The binder covers a surface of the target, a nucleotidyltransferase domain-containing protein from Cyanophyceae, formed mainly by a helix and a neighboring strand. Nonpolar side chains are interspersed there with polar and charged ones. The binder is a 72-residue helical miniprotein that presents its third and fourth helices to this surface.

Target sequence: MKSLQSLSQLPISNTLEACKTVLVSHYGQRLKGLILFGSAARQEMTDASDIDLLAVLPSKLDHVQELSTLVDLIYPLELEATHWISIKPAAQDEFEAGSTQLYRNIQKEGIHLL

Starting binder sequence: SANEEFLAFFRRVSRRLPALEPFLPEAVRSGRVSDEAFERFKEAFSEAYGGDEEALDLLQRLLRLWRRAESQ

In silico complex, binder last:
């Protein structure tokens, strides 16, 4: 398991902290996980890279509706960020099962922000 | 402009994801998509592409551009 004792250890820490605050405020206990992945998690980020986040939510979620909700919540933070913020919802059972290569990669390389 | 960027991307996405073509005239005519039209768009997207990860990535980019266009 990869986790950080403090988000301040990441170069994009202010943006990540703001995202975490907004998502925890909205979802409460339904936010089962929040995971940084992709180039930022591998320390390979460039100016063109997105900040990639996975929001793990209770199973049987409406992916389109939750994506729309996540975009609305993150959009104000994206206006002030230096990178685009790509955020994906994931059903907890599908993520934990590693049902796709993407989820398996996130389990291997992801940084847990909760 | 942010509106021009949104519409250009919407046109490209609509060619890639044909179920979205009915919503392009509405977006062009108003310069904004109404809440009712947006709900219909989400329903159509879910029906046609709800399990398609590539389509969901395109949707996210479209939604970001839409919010940017609305704020101007």
């Amino acid at each position: 398991m990869k986790s950080l004792q403090s988000l301040s250890q990441l170069p994009i820490s202010n943006t990540l902290e703001a995202c975490k605050t907004v998502l925890v405020s909205h979802y409460g206990q339904r936010l089962k996980g929040l995971i940084l992945f992709g180039s930022a998690a591998r320390q390979e980020m460039t100016d063109a890279s997105d900040i990639d986040l996975l929001a793990v939510l209770p199973s049987k979620l409406d992916h389109v509706q939750e994506l729309s909700t996540l975009v609305d919540l993150i959009y104000p933070l994206e206006l002030e960020a230096t990178h685009w913020i790509s955020i994906k919802p994931a059903a907890q059972d599908e993520f934990e099962a590693g049902s796709t290569q993407l989820y398996r990669n996130i389990q291997k390389e992801g940084i847990h922000l909760l | 402009s942010a509106n021009e960027e949104f519409l250009a991307f919407f046109r490209r996405v609509s060619r890639r994801l044909p179920a979205l073509e009915p919503f392009l005239p509405e977006a062009v005519r108003s310069g904004r998509v109404s809440d009712e039209a947006f709900e219909r768009f989400k329903e159509a997207f879910s029906e046609a592409y709800g399990g398609d990860e590539e389509a969901l990535d395109l949707l996210q980019r479209l939604l970001r551009l839409w919010r940017r266009a609305e704020s101007q």

All structures and binding outcomes described here come from computation, and none has been measured. Each step makes one or more swaps in the binder and compares the result with the working design, the best one found up to that point.

## Step 1: L59T

L59T comes out far behind in the prediction. Leu59, on binder helix 4, lies against target Val64 and Leu67, and with threonine the model finds no reliable binding arrangement. A shorter, more polar side chain probably covers this hydrophobic patch poorly.

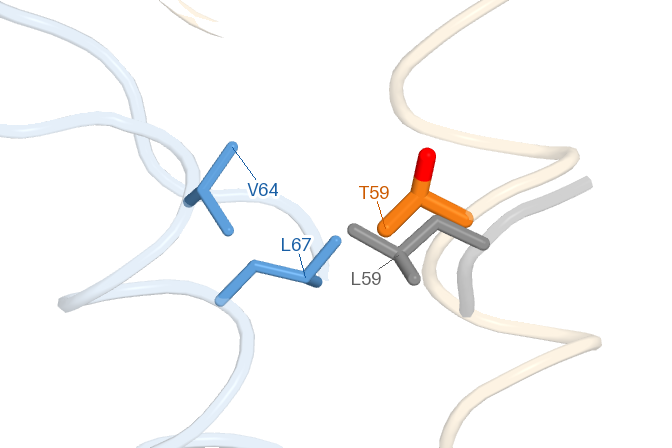
L59T beside target Val64 and Leu67, with the old side chain in gray, the new one in orange and target residues in blue. Each close-up shows one of several predicted models, with close polar atoms joined by dashes; the description keeps to bonds found in a majority of the models.

## Step 2: L56K

L56K is predicted to be very harmful. Leu56, a turn earlier on helix 4, rests against target His63, while the lysine variant cannot be placed with confidence. The likely cost is putting a charge where a nonpolar side chain had covered the ring.

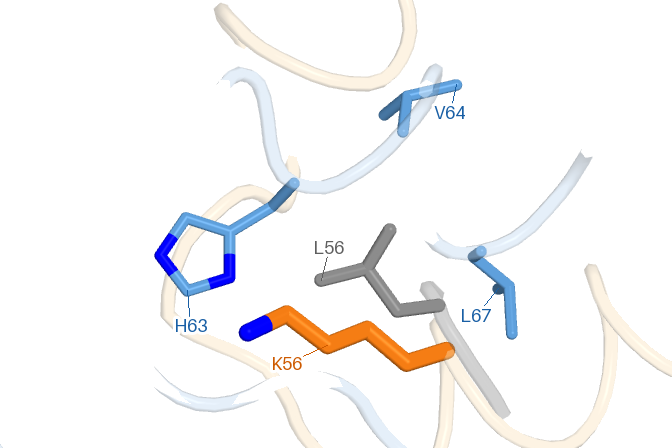
L56K with target His63, Val64 and Leu67.

## Step 3: Q60M

Q60M leaves predicted binding about level. Binder Gln60, on helix 4, hydrogen bonds to target Ser86 and the Ile87 backbone. Methionine gives up these bonds but still touches target Leu67 and Ser86, and binder Arg64 loses its bond to the target Ile85 backbone. Nonpolar contact may make up the difference. Gln60 stays.

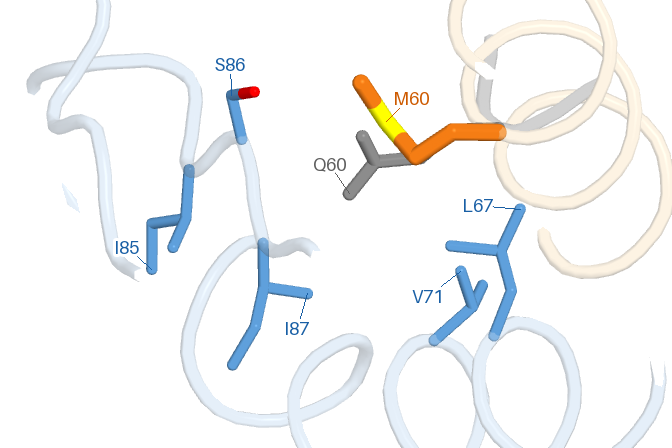
Q60M with target Leu67, Val71 and Ile85 to Ile87.

## Step 4: D57P

D57P gives a poorer predicted binder. Binder Asp57 forms a salt bridge with target Lys88, and the proline variant has no dependable modelled complex. Proline removes the charge and lacks the backbone NH used in helical hydrogen bonding, so it may also distort helix 4.

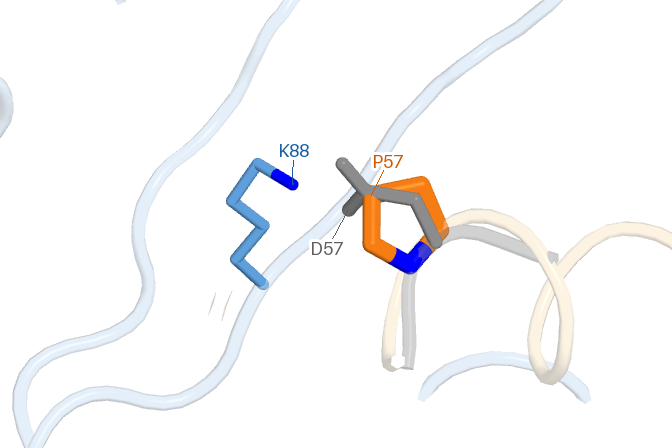
D57P with target Lys88.

## Step 5: S46H/R67D

With S46H/R67D, the modelled interface deteriorates sharply, and the binder's placement becomes uncertain. Ser46, on binder helix 3, only grazes target Asp62 and Val64. Arg67, on helix 4, pairs with target Asp72 and contacts Tyr75. Aspartate there could repel Asp72, though the histidine may also contribute.

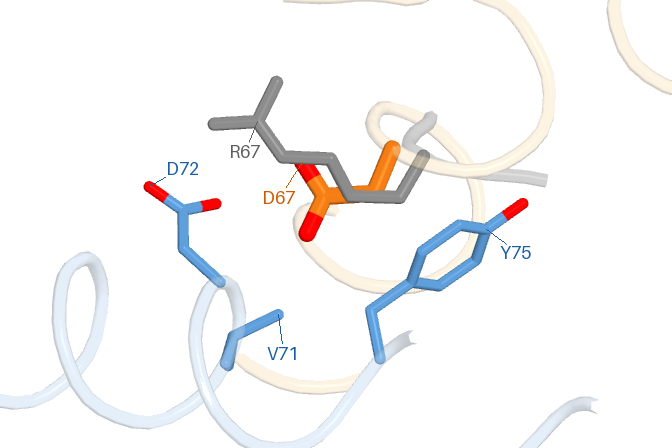
R67D with target Val71, Asp72 and Tyr75.

## Step 6: Q60L

Q60L is predicted to be harmless, without offering a gain. Leucine replaces the hydrogen bonding of binder Gln60 with contact against target Leu67, Ser86 and Lys88. Binder Arg64 trades its bond to the target Ile85 backbone for a salt bridge with Asp50. As with methionine, the glutamine's bonds appear replaceable, and the working design is unchanged.

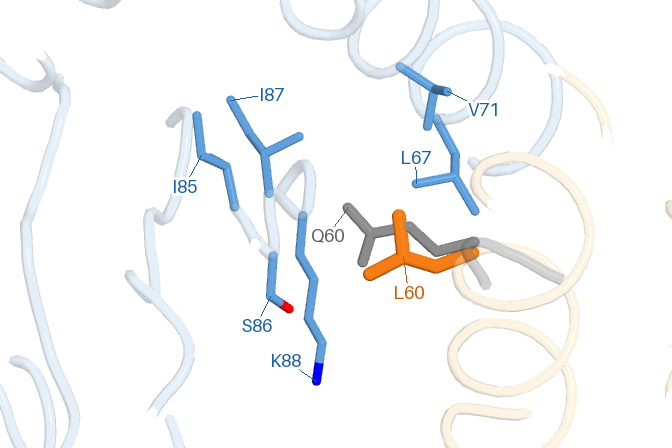
Q60L with target Leu67, Val71 and Ile85 to Lys88.

## Step 7: K42W

K42W makes a much poorer predicted binder. Lys42, on binder helix 3, lies along target Val64 and hydrogen bonds to Gln65. With tryptophan, no convincing complex emerges. Its broad, rigid ring may not fit where a slender, flexible chain does.

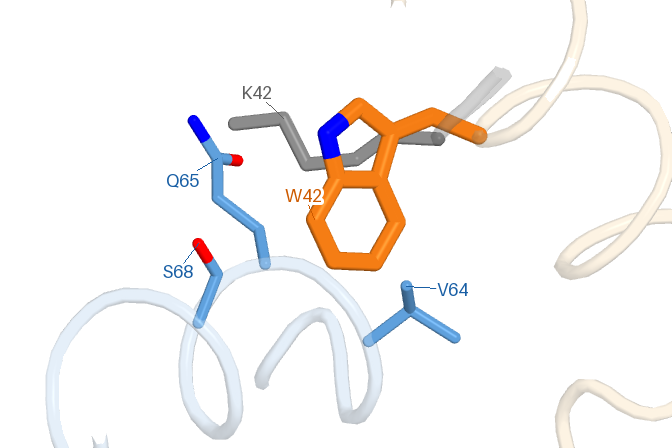
K42W with target Val64, Gln65 and Ser68.

## Step 8: F38H/R67F

F38H/R67F falls far behind in the prediction. Phe38, on binder helix 3, brushes target Ser68, while binder Arg67 engages Asp72 and Tyr75. The variant has no trustworthy placement. Phenylalanine cannot keep the salt bridge, so losing Arg67 is again a plausible cause, but neither step tests that loss alone.

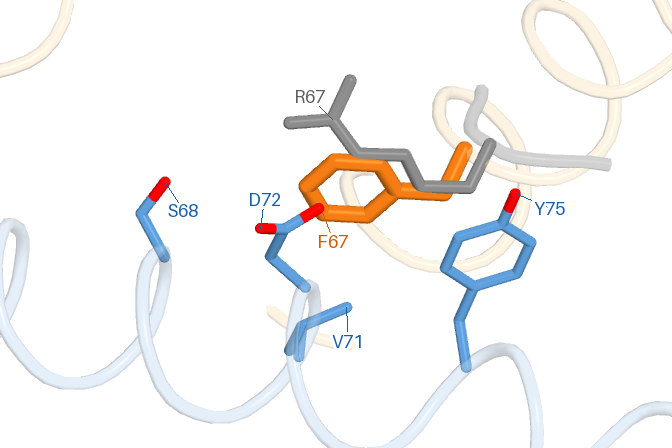
R67F with target Ser68, Val71, Asp72 and Tyr75.

## Step 9: K42M

K42M makes little difference to the prediction. Methionine drops the lysine's hydrogen bond to target Gln65 and only skims Val64 and Ser68, while binder Leu59 loses contact with Val64. This suggests that the harm from tryptophan owes more to bulk than to lost charge. Lys42 stays.

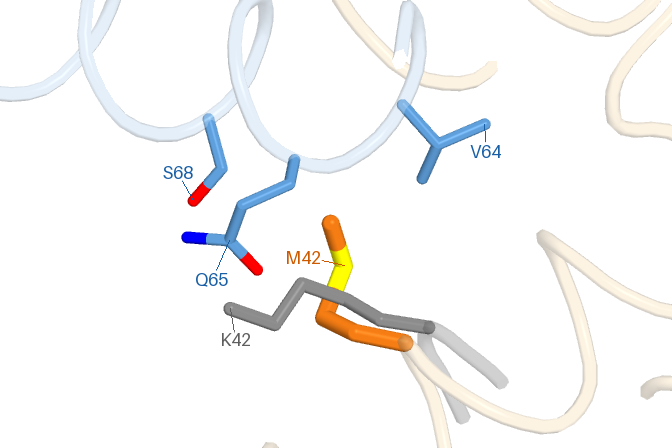
K42M with target Val64, Gln65 and Ser68.

## Step 10: F45Y/R64N

The modelled interface deteriorates with F45Y/R64N, leaving the complex poorly defined. Phe45, on binder helix 3, touches target Val64. Binder Arg64, on helix 4, lies against target Trp84, pairs with Glu78 and bonds to the Ile85 backbone. Asparagine may be too short to fill that site, or tyrosine's hydroxyl may sit badly near the valine.

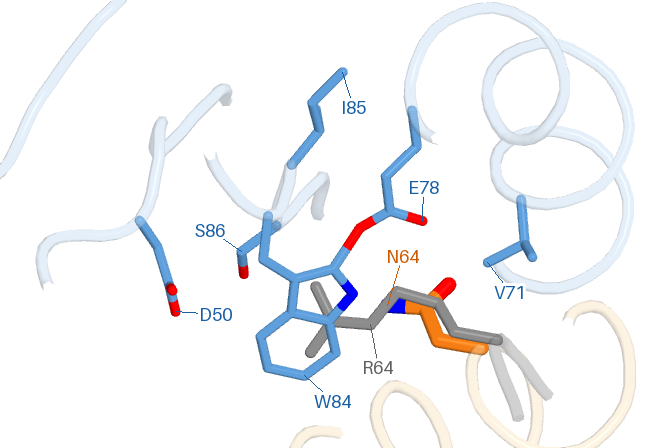
R64N with target Asp50, Val71, Glu78 and Trp84 to Ser86.

## Step 11: R68A

R68A comes out ahead in the prediction. Arg68, late in binder helix 4, leans on target Tyr75 and Trp84, whereas alanine just reaches Tyr75. Elsewhere, binder Glu53 gains a salt bridge to target Lys88, and binder Lys42 loses contact with Val64. Alanine may steady the helix or let it settle differently. R68A enters the working design.

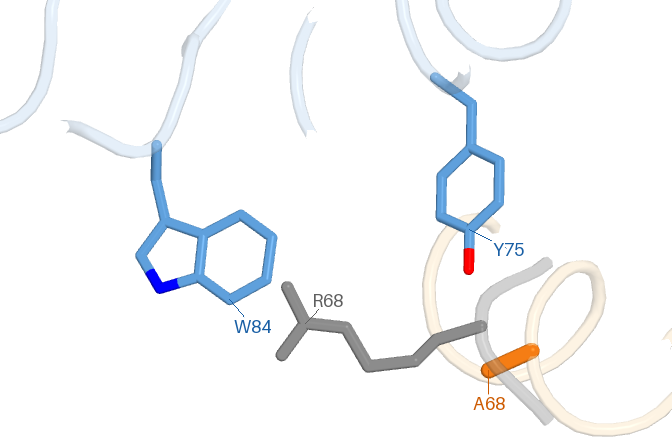
R68A with target Tyr75 and Trp84.

## Step 12: R12E

R12E is predicted to be helpful. Position 12, on binder helix 1, has no lasting contact with the target as either arginine or glutamate, so contacts do not explain the gain. An effect on the binder's own charge balance is possible. The swap is carried forward.

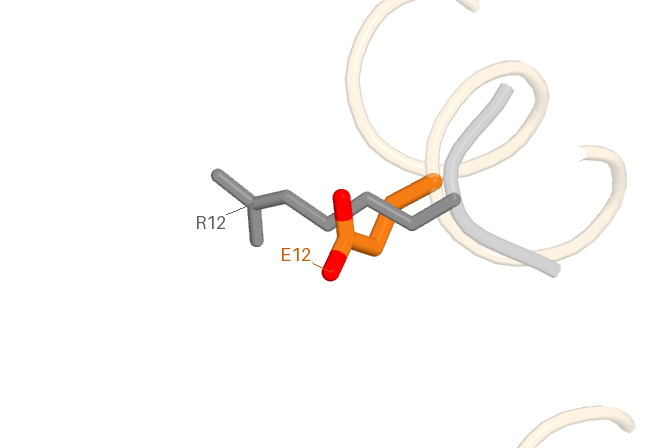
R12E, with no target residue near enough to be drawn.

## Step 13: G51R/W66R

G51R/W66R yields a better predicted binder. Gly51, in the loop before binder helix 4, has no persistent target contact, but arginine reaches target His63 and forms a salt bridge with Glu94. Binder position 66, on helix 4, stays out of contact, and binder Ser46 loses a hydrogen bond to target Asp62. The new charge pair is a plausible explanation, although G51R is not tested alone. Both swaps are kept.

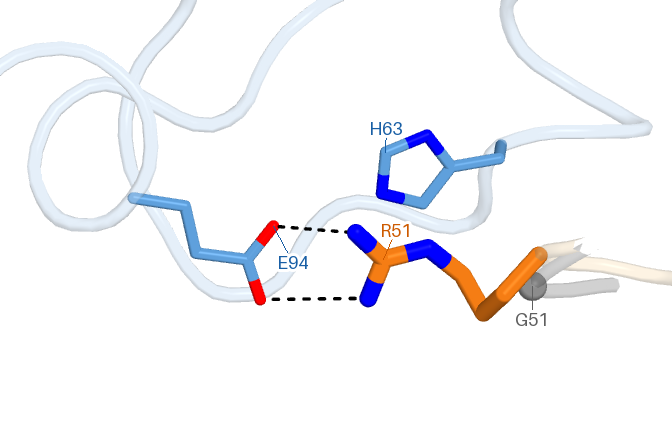
G51R with target His63 and Glu94.

## Step 14: K42L

With K42L, the prediction hardly moves. In the working design, binder Lys42 now touches target Val64 and hydrogen bonds to Ser68. Leucine keeps only the Val64 contact, further evidence that polar bonding is dispensable here. The lysine remains.

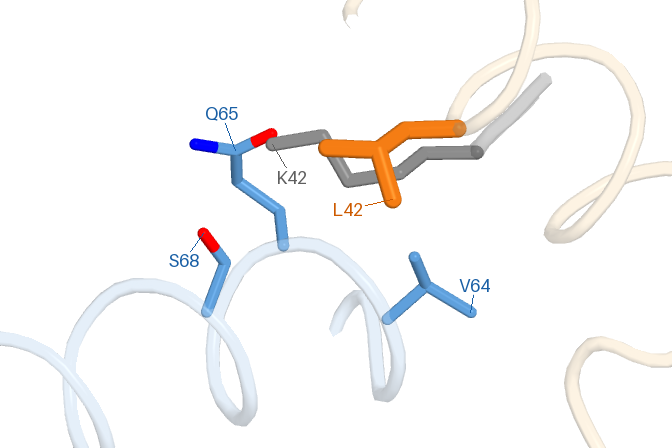
K42L with target Val64, Gln65 and Ser68.

## Step 15: S30Q/R64F

The modelled interface improves with S30Q/R64F. Binder loop position 30 has no stable target contact before or after. At binder position 64, phenylalanine gives up the Glu78 salt bridge and Ile85 backbone bond, and nestles among target Tyr75, Glu78, Leu79 and Trp84. Binder Gln60 takes over the Ile85 bond and reaches Trp84, binder Glu53 meets target Leu102, and binder Lys42 loses its bond to Ser68.

An aromatic ring seems well suited to this largely hydrophobic site, though its effect cannot be separated from that of S30Q. Both swaps join the working design.

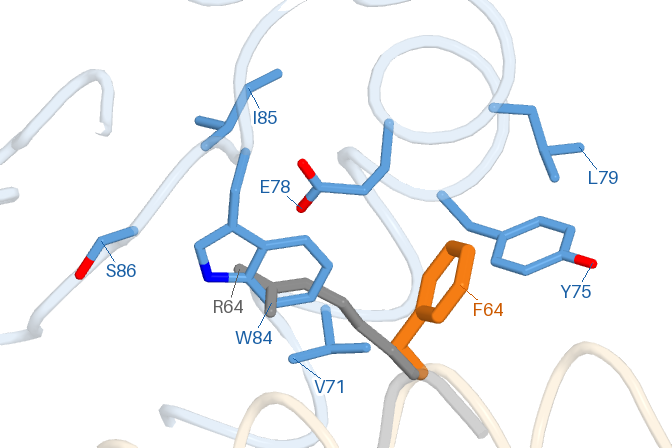
R64F with target Val71, Tyr75, Glu78, Leu79 and Trp84 to Ser86.

## Step 16: S46E/D57Q

S46E/D57Q is roughly neutral in the prediction. Binder Ser46 touches target Val64, and glutamate extends that contact to Asp62 and His63. It also hydrogen bonds to the His63 and Val64 backbone, but brings its negative charge close to that of Asp62. Binder Gln57 loses the Lys88 salt bridge, while binder Glu39 and Lys42 gain bonds to target Gln65 and Ser68, respectively. Gains and losses may cancel, and neither swap is adopted.

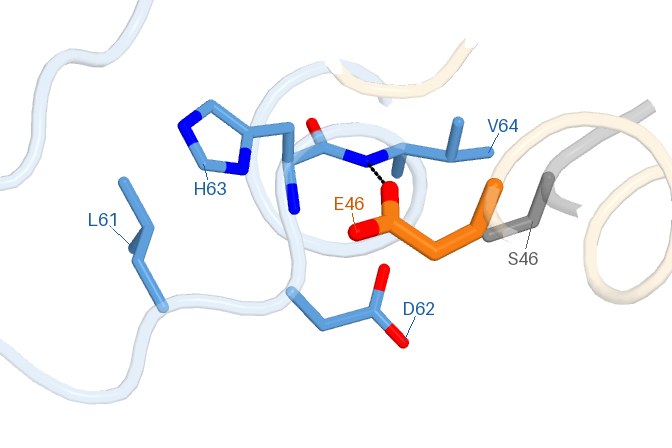
S46E with target Leu61 to Val64.

## Step 17: L63M

L63M is predicted to be harmless but no better. On binder helix 4, methionine touches target Leu67, Ser68 and Val71 just as leucine does, and binder Lys42 regains its bond to Ser68. Either nonpolar chain seems to fit, and Leu63 stays.

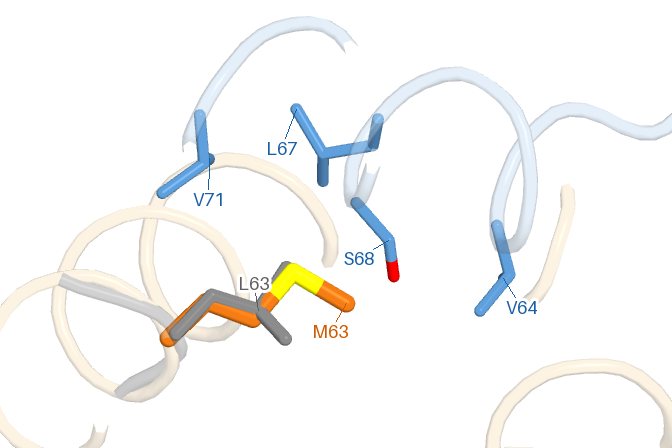
L63M with target Val64, Leu67, Ser68 and Val71.

## The final design and the target's preferences

The best design is the one from step 15, carrying R12E/S30Q/G51R/R64F/W66R/R68A. It comes out far ahead of the start in the prediction, and its interface is modelled with confidence.

Final binder sequence: SANEEFLAFFREVSRRLPALEPFLPEAVRQGRVSDEAFERFKEAFSEAYGRDEEALDLLQRLLFLRRAAESQ

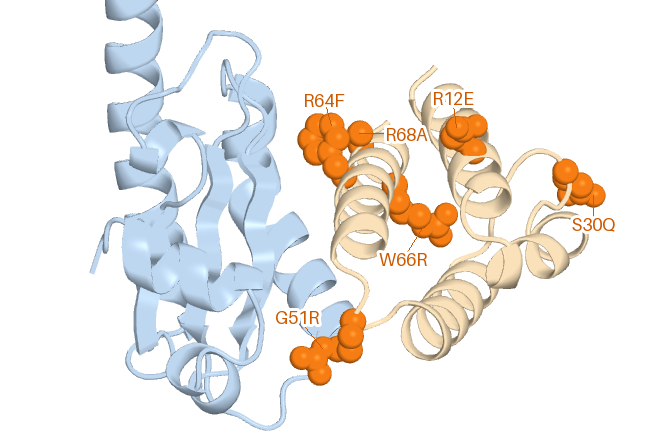
The whole final complex, with the target in pale blue, the binder in pale orange and side chains that differ from the start as orange spheres.

The predictions favor a hydrophobic face on binder helix 4, with Leu56, Leu59 and leucine or methionine at 63 covering the stretch of target Val64, Leu67 and Val71. The best design adds Phe64 against target Tyr75, Leu79 and Trp84, and a small alanine is preferred to arginine at binder position 68. Binder Gln60 bonds to the backbone of the target strand, though methionine and leucine do about as well in the starting design.

Complementary charges surround this core: binder Arg51 meets target Glu94, binder Glu53 and Asp57 meet Lys88, and binder Arg67 meets Asp72. None of these pairs is shown to be essential on its own. On helix 3, binder position 42 accepts lysine, methionine or leucine beside target Val64, and away from the interface glutamate is favored over arginine at 12.

The predictions argue against threonine at binder position 59, lysine at 56, proline at 57 and tryptophan at 42. Less firmly, because the evidence comes from paired swaps, they also discourage replacing Arg67 with aspartate or phenylalanine, or placing a short polar side chain at 64.